# Side-chain edits in a nanobody designed against an actinomycete oxygenase

The starting design is a 119-residue nanobody (VHH) modelled against an oxygenase from Actinomycetes, where it lies across a helix and the neighbouring strands and loops. All structures and outcomes here are computed, and none comes from measurement.

Target sequence: MFKPNVWPTEVVELRDLLTTYIEAMRRLSDDLLALFSAALTLPANPFDGLADRPTWTCNINHYPPMSSVGEPEPGQFRIGPHTDFGTVTVLDREPGAGGLQVYTDEGGWEDAPYDPDALTVNIGDLLEYWSGKRWPSGRHRVLPPQADAPEEDLVSLIYFYELNHDAQVTPLEPPIGTVAGLGPVTSADFIKTRLDAITL

Starting nanobody: DVQLVESGGGLVQAGGSLRLSCAASGFTSGDIVSYWGRQAPGKGREWVSGIILRTGITAYASSVKGRFTISRDNAKNTLYLQMNNLKPEDTALYYCAKLRFIDGVETYWGQGTQVTVSS

Here is the predicted structure of the unmutated complex.
Amino acid sequence: MFKPNVWPTEVVELRDLLTTYIEAMRRLSDDLLALFSAALTLPANPFDGLADRPTWTCNINHYPPMSSVGEPEPGQFRIGPHTDFGTVTVLDREPGAGGLQVYTDEGGWEDAPYDPDALTVNIGDLLEYWSGKRWPSGRHRVLPPQADAPEEDLVSLIYFYELNHDAQVTPLEPPIGTVAGLGPVTSADFIKTRLDAITL
Amino acid sequence: DVQLVESGGGLVQAGGSLRLSCAASGFTSGDIVSYWGRQAPGKGREWVSGIILRTGITAYASSVKGRFTISRDNAKNTLYLQMNNLKPEDTALYYCAKLRFIDGVETYWGQGTQVTVSS
């Protein structure tokens, strides 16, 4: 796990490379938010300038093989069903079955599409809120090691795009959004409220 | 077990080119980063260039930027370093490394291949 503004001694030689990677992920996420704004035909990108001072968060998730963690019990997950709190999450997934599933109203839990030439992007709760609930946040989970791929030993890089902590997010009103009267929030307060709800 | 084997070194005149290869074997899934380093006689190790294997994102030390190009062939599990416009100060033992990020960082090194640039 990489912490913002702190480099473990064993990765100091890679500082420039990892910094370049994180900056590329930030620029990609900036572009995604601009594209979402353009898709709604907004006159300007409301996120412009709101992520230029982030505390970056980039996780390395290890998904060990069945031989390391044992046979799964019924109902066991590597990561249980949830949504992400922020705007977008960019997943750089190693090839494999992986176990990432997404929930859709039509089909229930389905395997997330995998394209070896692409990154996986998930919409979080803050983007759902900003869109006036027009775009629901993505419910997802990670299955335990599967019997048809028991030797899979995978790593994912996960970039959590964070707005500046004091960034004000004003949700879109109808007819663009679907819910009226949601009201502005700061990014930090929105995420803190979500964190407090799951720890209680 | 994990092995990294460098090749392609040799003697070359200043202004010349070499292409180094690093063949990796014994790696399972979980490799994210590879890089080239070098060590000149009587000097410390110097990071040269690195690559994020899945995305192809690269970075270079300022001393080699514009002259060296790192690349990889994921199907062959092989890392490359194209070195152009070589200078005598590029003379060094060149080695590749791979990192695994599992409960910390594990680094695997090759033994290196010698590059000697004559003036």
């Amino acid at each position: 796990m990489f912490k913002p503004n702190v480099w473990p001694t064993e990765v100091v030689e890679l500082r420039d490379l990892l910094t370049t990677y994180i900056e590329a992920m930030r620029r990609l996420s900036d572009d995604l938010l601009a594209l979402f704004s353009a898709a709604l035909t907004l006159p300007a990108n409301p996120f412009d300038g709101l992520a230029d001072r982030p505390t970056w968060t980039c996780n390395i998730n290890h998904y060990p093989p069945m031989s390391s963690v044992g046979e799964p019990e019924p109902g066991q997950f590597r990561i249980g069903p949830h949504t992400d709190f922020g705007t977008v999450t960019v997943l750089d997934r190693e090839p494999g079955a992986g176990g990432l599933q997404v929930y859709t109203d039509e089909g229930g839990w389905e395997d997330a599409p995998y394209d070896p030439d692409a990154l996986t992007v998930n919409i979080g709760d803050l983007l759902e809120y900003w869109s006036g609930k027009r775009w629901p946040s993505g419910r997802h989970r990670v299955l335990p090691p599967q019997a048809d791929a028991p030797e899979e030993d995978l790593v994912s890089l996960i970039y959590f795009y964070e707005l500046n902590h004091d960034a004000q997010v004003t949700p879109l009103e109808p007819p663009i959004g679907t819910v009226a009267g949601l009201g502005p929030v700061t990014s930090a307060d929105f995420i803190k409220t979500r964190l407090d709800a799951i720890t209680l | 077990d994990v092995q990294l084997v460098e090749s392609g070194g040799g003697l070359v005149q200043a202004g010349g080119s070499l292409r180094l290869s690093c063949a990796a074997s014994g790696f399972t899934s979980g490799d994210i980063v590879s890089y080239w380093g070098r060590q000149a006689p009587g000097k410390g190790r110097e990071w040269v260039s690195g690559i994020i294997l899945r995305t192809g994102i690269t970075a270079y030390a300022s001393s080699v930027k514009g002259r060296f190009t790192i690349s990889r062939d994921n199907a062959k599990n092989t890392l490359y370093l194209q070195m152009n416009n070589l200078k005598p100060e590029d003379t060094a033992l060149y080695y590749c490394a791979k990192l695994r990020f599992i409960d910390g960082v594990e680094t695997y090194w090759g033994q290196g291949t010698q590059v000697t640039v004559s003036s």

Residues are numbered sequentially along each chain, without an antibody numbering scheme. In the binder's CDR2, I52, I57 and A59 cover the target helix around L17, T20 and Y21, while R54 forms a salt bridge with target D92. CDR1 reaches target E94, D153, V155 and L157, and CDR3 meets target L14, I60 and H62. Each variant is built from and compared with the current lead, the highest-ranked design up to that point.

## I57H

With I57H in CDR2, the variant ranks far lower than the starting design. The isoleucine rests against T20 and Y21 of the target helix, whereas the histidine variant cannot be placed reliably. A polar ring probably suits this largely nonpolar patch less well than an aliphatic side chain.

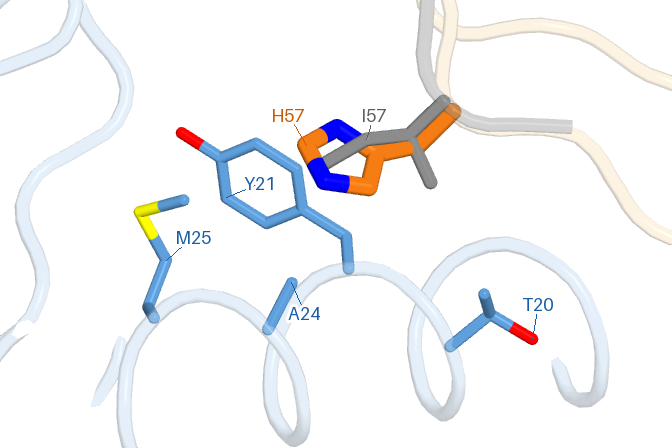
I57H is shown beside target T20, Y21, A24 and M25, with the old side chain gray, the new one orange and target residues blue. Each close-up shows one of several predicted models, with close polar atoms joined by dashes; the text counts only contacts that most of the models share.

## V33Y

The CDR1 edit V33Y gives a far poorer predicted binder. Valine sits against target L14, and with tyrosine the model finds no dependable binding arrangement. The space may be too tight for a large ring.

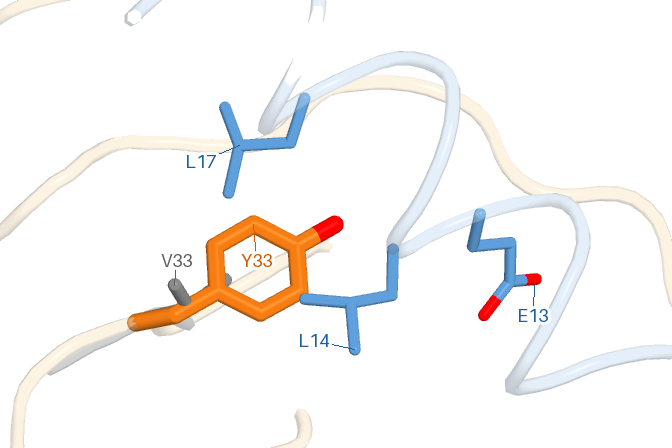
V33Y is shown with target E13, L14 and L17.

## I102T

I102T, in CDR3, ranks higher and becomes the current lead. Both side chains lie against target H62, so the contacts do not explain the gain. A smaller, more polar residue may be a better neighbour for the histidine.

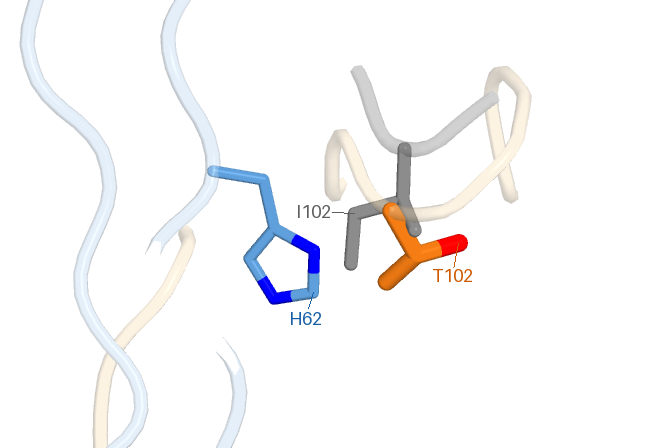
I102T is shown next to target H62.

## T107M

The variant carrying T107M in CDR3 ranks lower. Threonine only grazes target E10, and methionine brushes E10 and V11, while binder S29 gains contact with target D153. The cause is unclear, although a long hydrophobic side chain would find little burial at this edge.

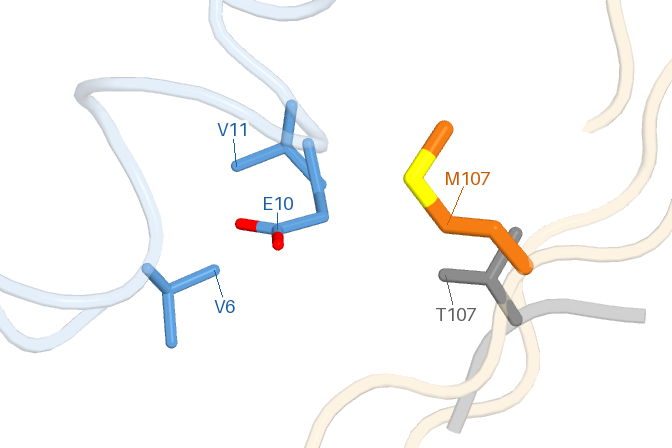
T107M is shown near target V6, E10 and V11.

## T55V and I57Y

Together, T55V and I57Y in CDR2 make a far poorer predicted binder. In the current lead, T55 lightly touches target Y21 and D92, and I57 lies on target T20 and Y21; the variant's placement is uncertain. A ring at position 57 is a plausible cause, as with I57H, but losing the T55 hydroxyl could contribute.

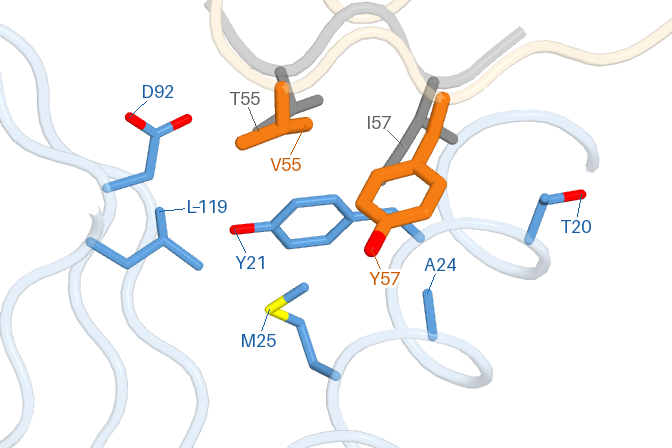
I57Y and T55V are shown with target T20, Y21, A24, M25, D92 and L119.

## D31I and T58A

Combining D31I in CDR1 with T58A in CDR2 gives a better predicted binder, and both edits join I102T in the current lead. Before and after, position 31 skims target E94 and position 58 skims target L17 and T20, while binder A59 loses contact with target D16. Removing a negative charge near E94 may help, but neither edit is tested alone.

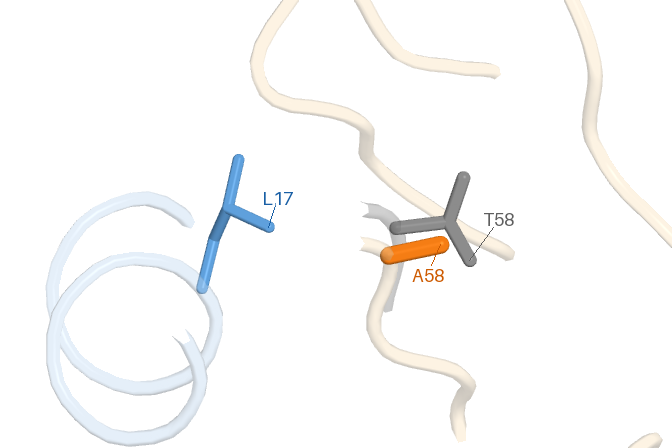
T58A is shown beside target L17.

## S29R and I52Q

S29R in CDR1 and I52Q in CDR2 leave the ranking about the same and are not kept. Arginine retains serine's hydrogen bond to the target D153 backbone and adds one to the P95 backbone. Glutamine keeps target Y21, exchanges L17 for L157 and hydrogen-bonds to D92. Elsewhere, binder A59 regains target D16, but binder R100 loses its salt bridge to D153. These gains and losses may cancel.

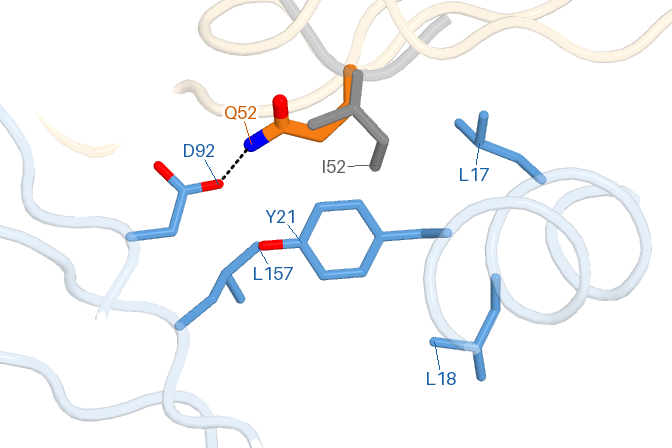
I52Q is shown among target L17, L18, Y21, D92 and L157.

## D103Y

The CDR3 variant D103Y ranks about level with the current lead, which stays unchanged. Aspartate makes only glancing contact with target H62, whereas tyrosine leans on it and hydrogen-bonds to target S68. Added contacts evidently need not improve predicted binding.

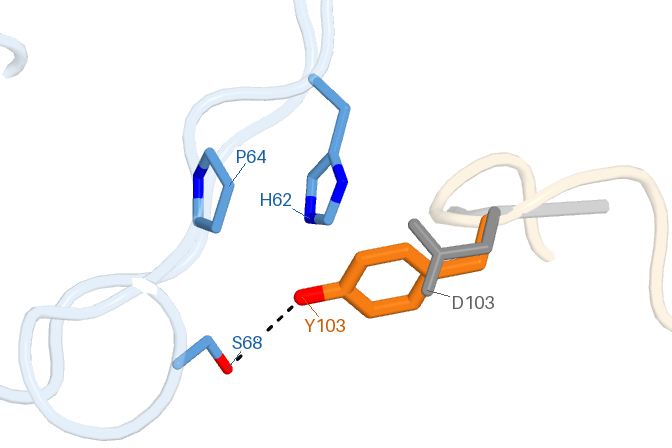
D103Y is shown with target H62, P64 and S68.

## Y35V and I51P

Pairing Y35V in CDR1 with I51P in CDR2 produces a variant that ranks far lower. In the current lead, Y35 only brushes target E10 and E13, and I51 only brushes target L17, yet the variant has no reliable docked position. The damage may lie within the nanobody, since proline removes a backbone hydrogen-bond donor and valine fills less space than tyrosine.

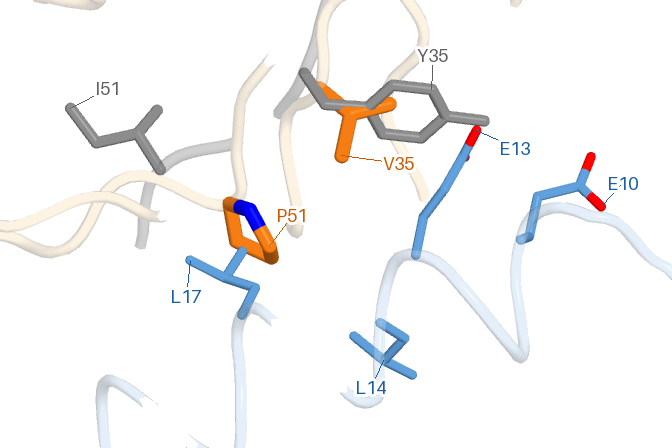
Y35V and I51P are shown near target E10, E13, L14 and L17, with the variant laid onto the earlier design's pose.

## G50H and I57V

The variant with G50H and I57V, both in CDR2, is a far poorer predicted binder. G50 lies just within reach of target L17 and I57 covers target T20 and Y21, but the edited nanobody cannot be positioned with confidence. Histidine may crowd the helix, valine may cover it less fully, or both.

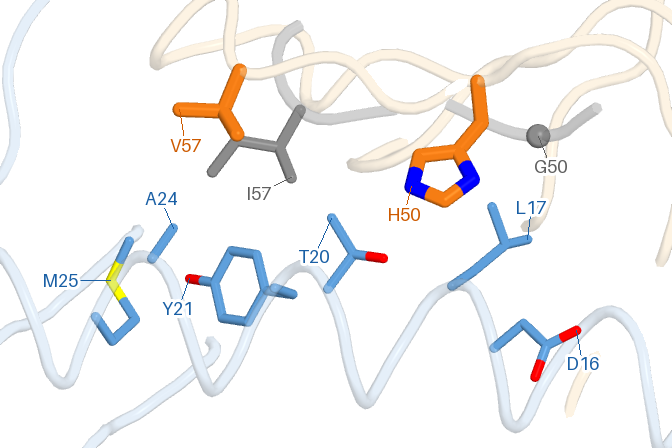
I57V and G50H are shown along target D16, L17, T20, Y21, A24 and M25.

## R54Y

R54Y in CDR2 ranks lower. Arginine pairs with target D92 and hydrogen-bonds to Y114 and the backbones of R93, P116 and A118. Tyrosine instead lies against target E94 and P95, hydrogen-bonding to E94. Binder W47 gains a hydrogen bond to the target E13 backbone and binder V105 meets target P8, but these apparently cannot replace the network around arginine's charged tip.

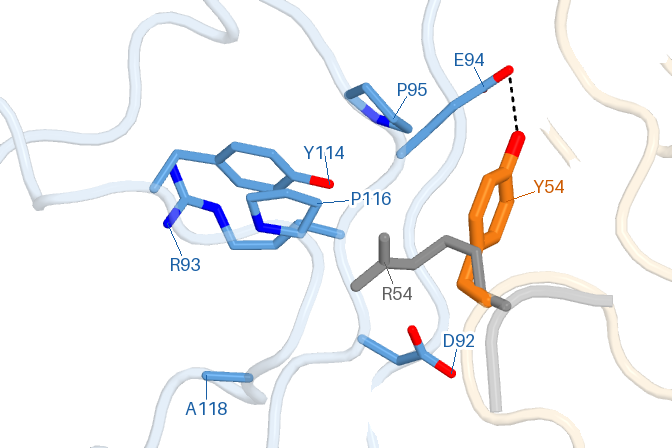
R54Y is shown with target D92, R93, E94, P95, Y114, P116 and A118.

## I52F

I52F in CDR2 yields a far better predicted binder and is carried forward in the current lead. Isoleucine contacts target L17 and Y21; phenylalanine keeps both and extends to L18 and L157. The larger ring probably fills a hydrophobic recess between helix and strand. Binder R54 also gains a hydrogen bond to the target D115 backbone.

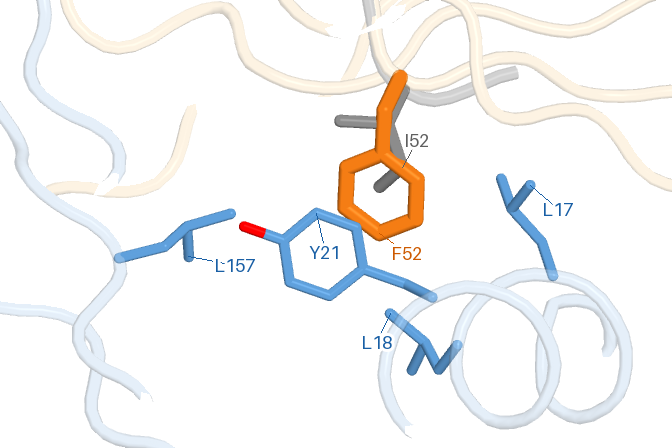
I52F is shown among target L17, L18, Y21 and L157.

## G50N and L99I

With G50N in CDR2 and L99I in CDR3, the design ranks lower. Asparagine presses on target L17, which glycine hardly reaches, while position 99 gives up target L14 for a faint contact with L17. Binder A59 loses L17, and binder R54 loses its bond to target D115. Poorer hydrophobic packing may be responsible, but the edits' effects cannot be separated.

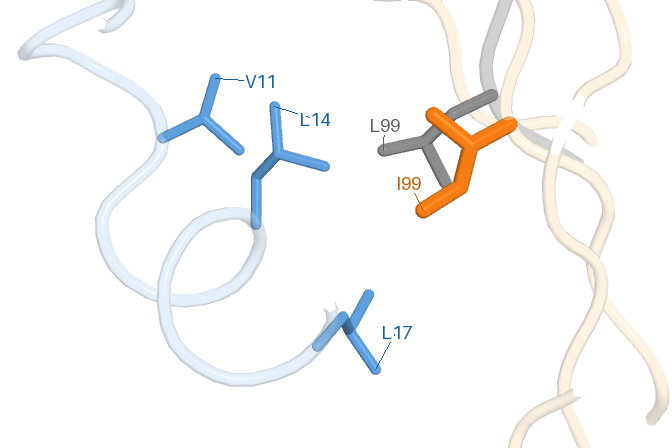
L99I is shown beside target V11, L14 and L17.

## F52S

The CDR2 edit F52S makes a poorer predicted binder. Serine retains target Y21 but loses the ring's contacts with L17, L18 and L157, although binder A59 picks up target D16. This supports the inference that filling the recess is useful.

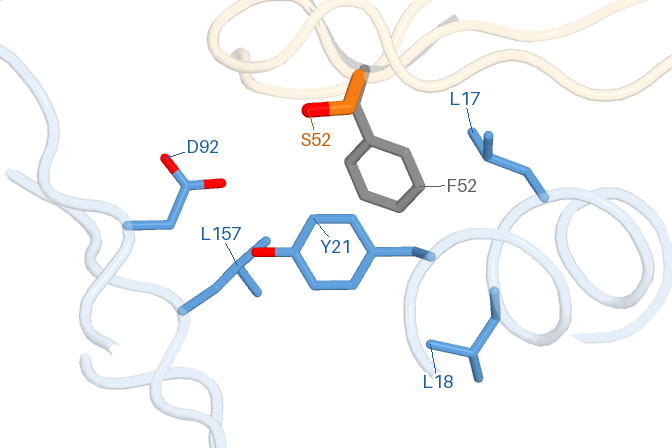
F52S is shown with target L17, L18, Y21, D92 and L157.

## S29G

S29G in CDR1 ranks about the same and is not adopted. Serine rests on target D153 and hydrogen-bonds to its backbone, whereas glycine merely skirts D153 and E94. Binder D103 also loses the hydrogen bond it makes to target H62 in the current lead. Neither bond appears essential.

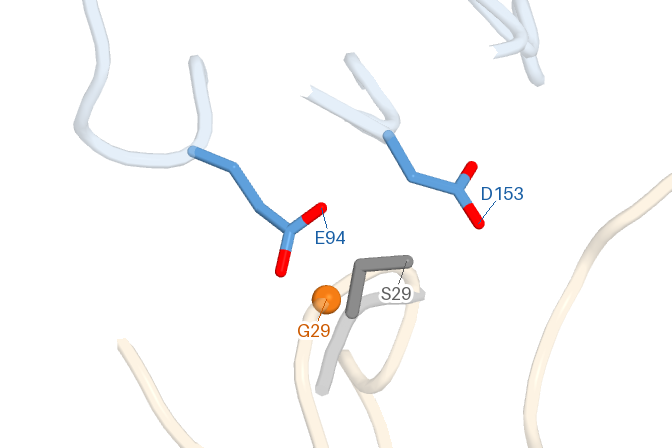
S29G is shown near target E94 and D153.

## G30K and D103N

G30K in CDR1, combined with D103N in CDR3, ranks lower. Glycine's backbone hydrogen bond to target E94 gives way to lysine lying along E94 and P95. Asparagine lacks aspartate's bond to target H62, and binder S29 loses its bond to target D153. Because S29G tolerates those last losses, the change at position 30 is the likelier cause, though it is not isolated.

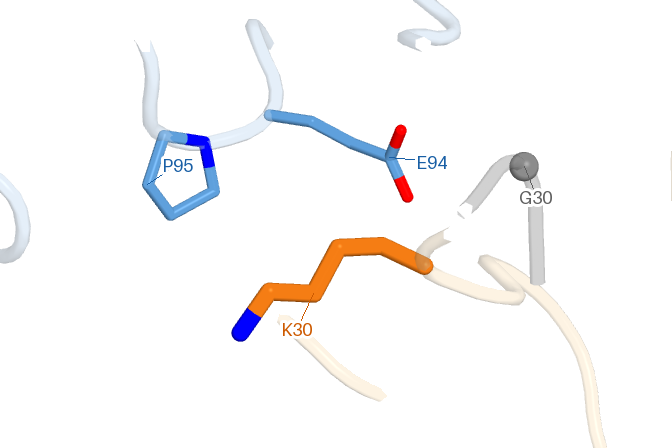
G30K is shown with target E94 and P95, with the old binder laid onto the new pose.

## A59I

A59I in CDR2 is a poorer predicted binder. Alanine touches target L17, and isoleucine also reaches D16, while binder R54 loses its bond to the target D115 backbone. Extra nonpolar bulk beside an aspartate may shift CDR2 unfavourably.

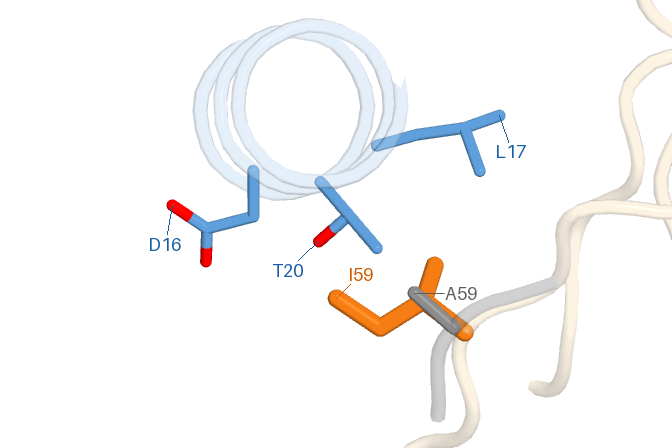
A59I is shown beside target D16, L17 and T20.

## The final design

The best design overall carries D31I, I52F, T58A and I102T. It ranks far higher than the starting design, and its interface is predicted with confidence.

Final nanobody: DVQLVESGGGLVQAGGSLRLSCAASGFTSGIIVSYWGRQAPGKGREWVSGIFLRTGIAAYASSVKGRFTISRDNAKNTLYLQMNNLKPEDTALYYCAKLRFTDGVETYWGQGTQVTVSS

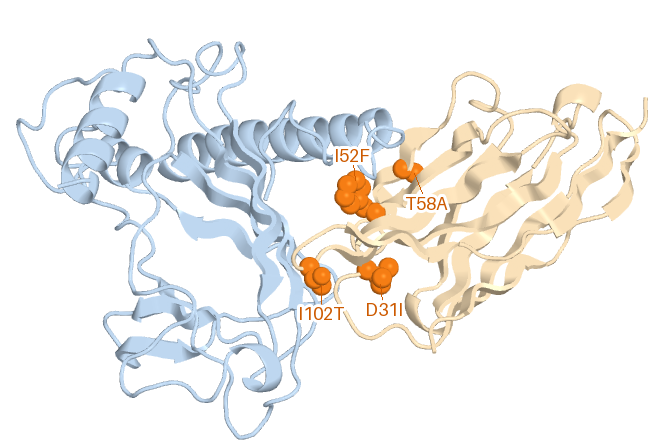
The final complex is shown with the target pale blue, the binder pale orange and side chains that differ from the start as orange spheres.

## What the target wants from a binder

The predictions favour an interface centred on CDR2. They prefer phenylalanine at binder position 52, against target L17, L18, Y21 and L157, and arginine at 54, engaging target D92 and nearby backbone groups. Isoleucine at 57 covers the helix at T20, Y21 and A24, and every variant replacing it ranks far lower.

Around this core, binder I32, L99 and F101 supply hydrophobic contacts, and R100 pairs with target D153. Threonine is favoured over isoleucine at 102, while D31I and T58A are supported only as a pair. Positions 29 and 103 tolerate some change without benefit.

The predictions disfavour added bulk at binder V33 and A59 and, on the weaker evidence of paired edits, at G30 and G50. They also argue against polar rings at 57 and against combining Y35V with I51P. Extra size is best spent in the hydrophobic recess, with small side chains kept where the nanobody already lies close to the target.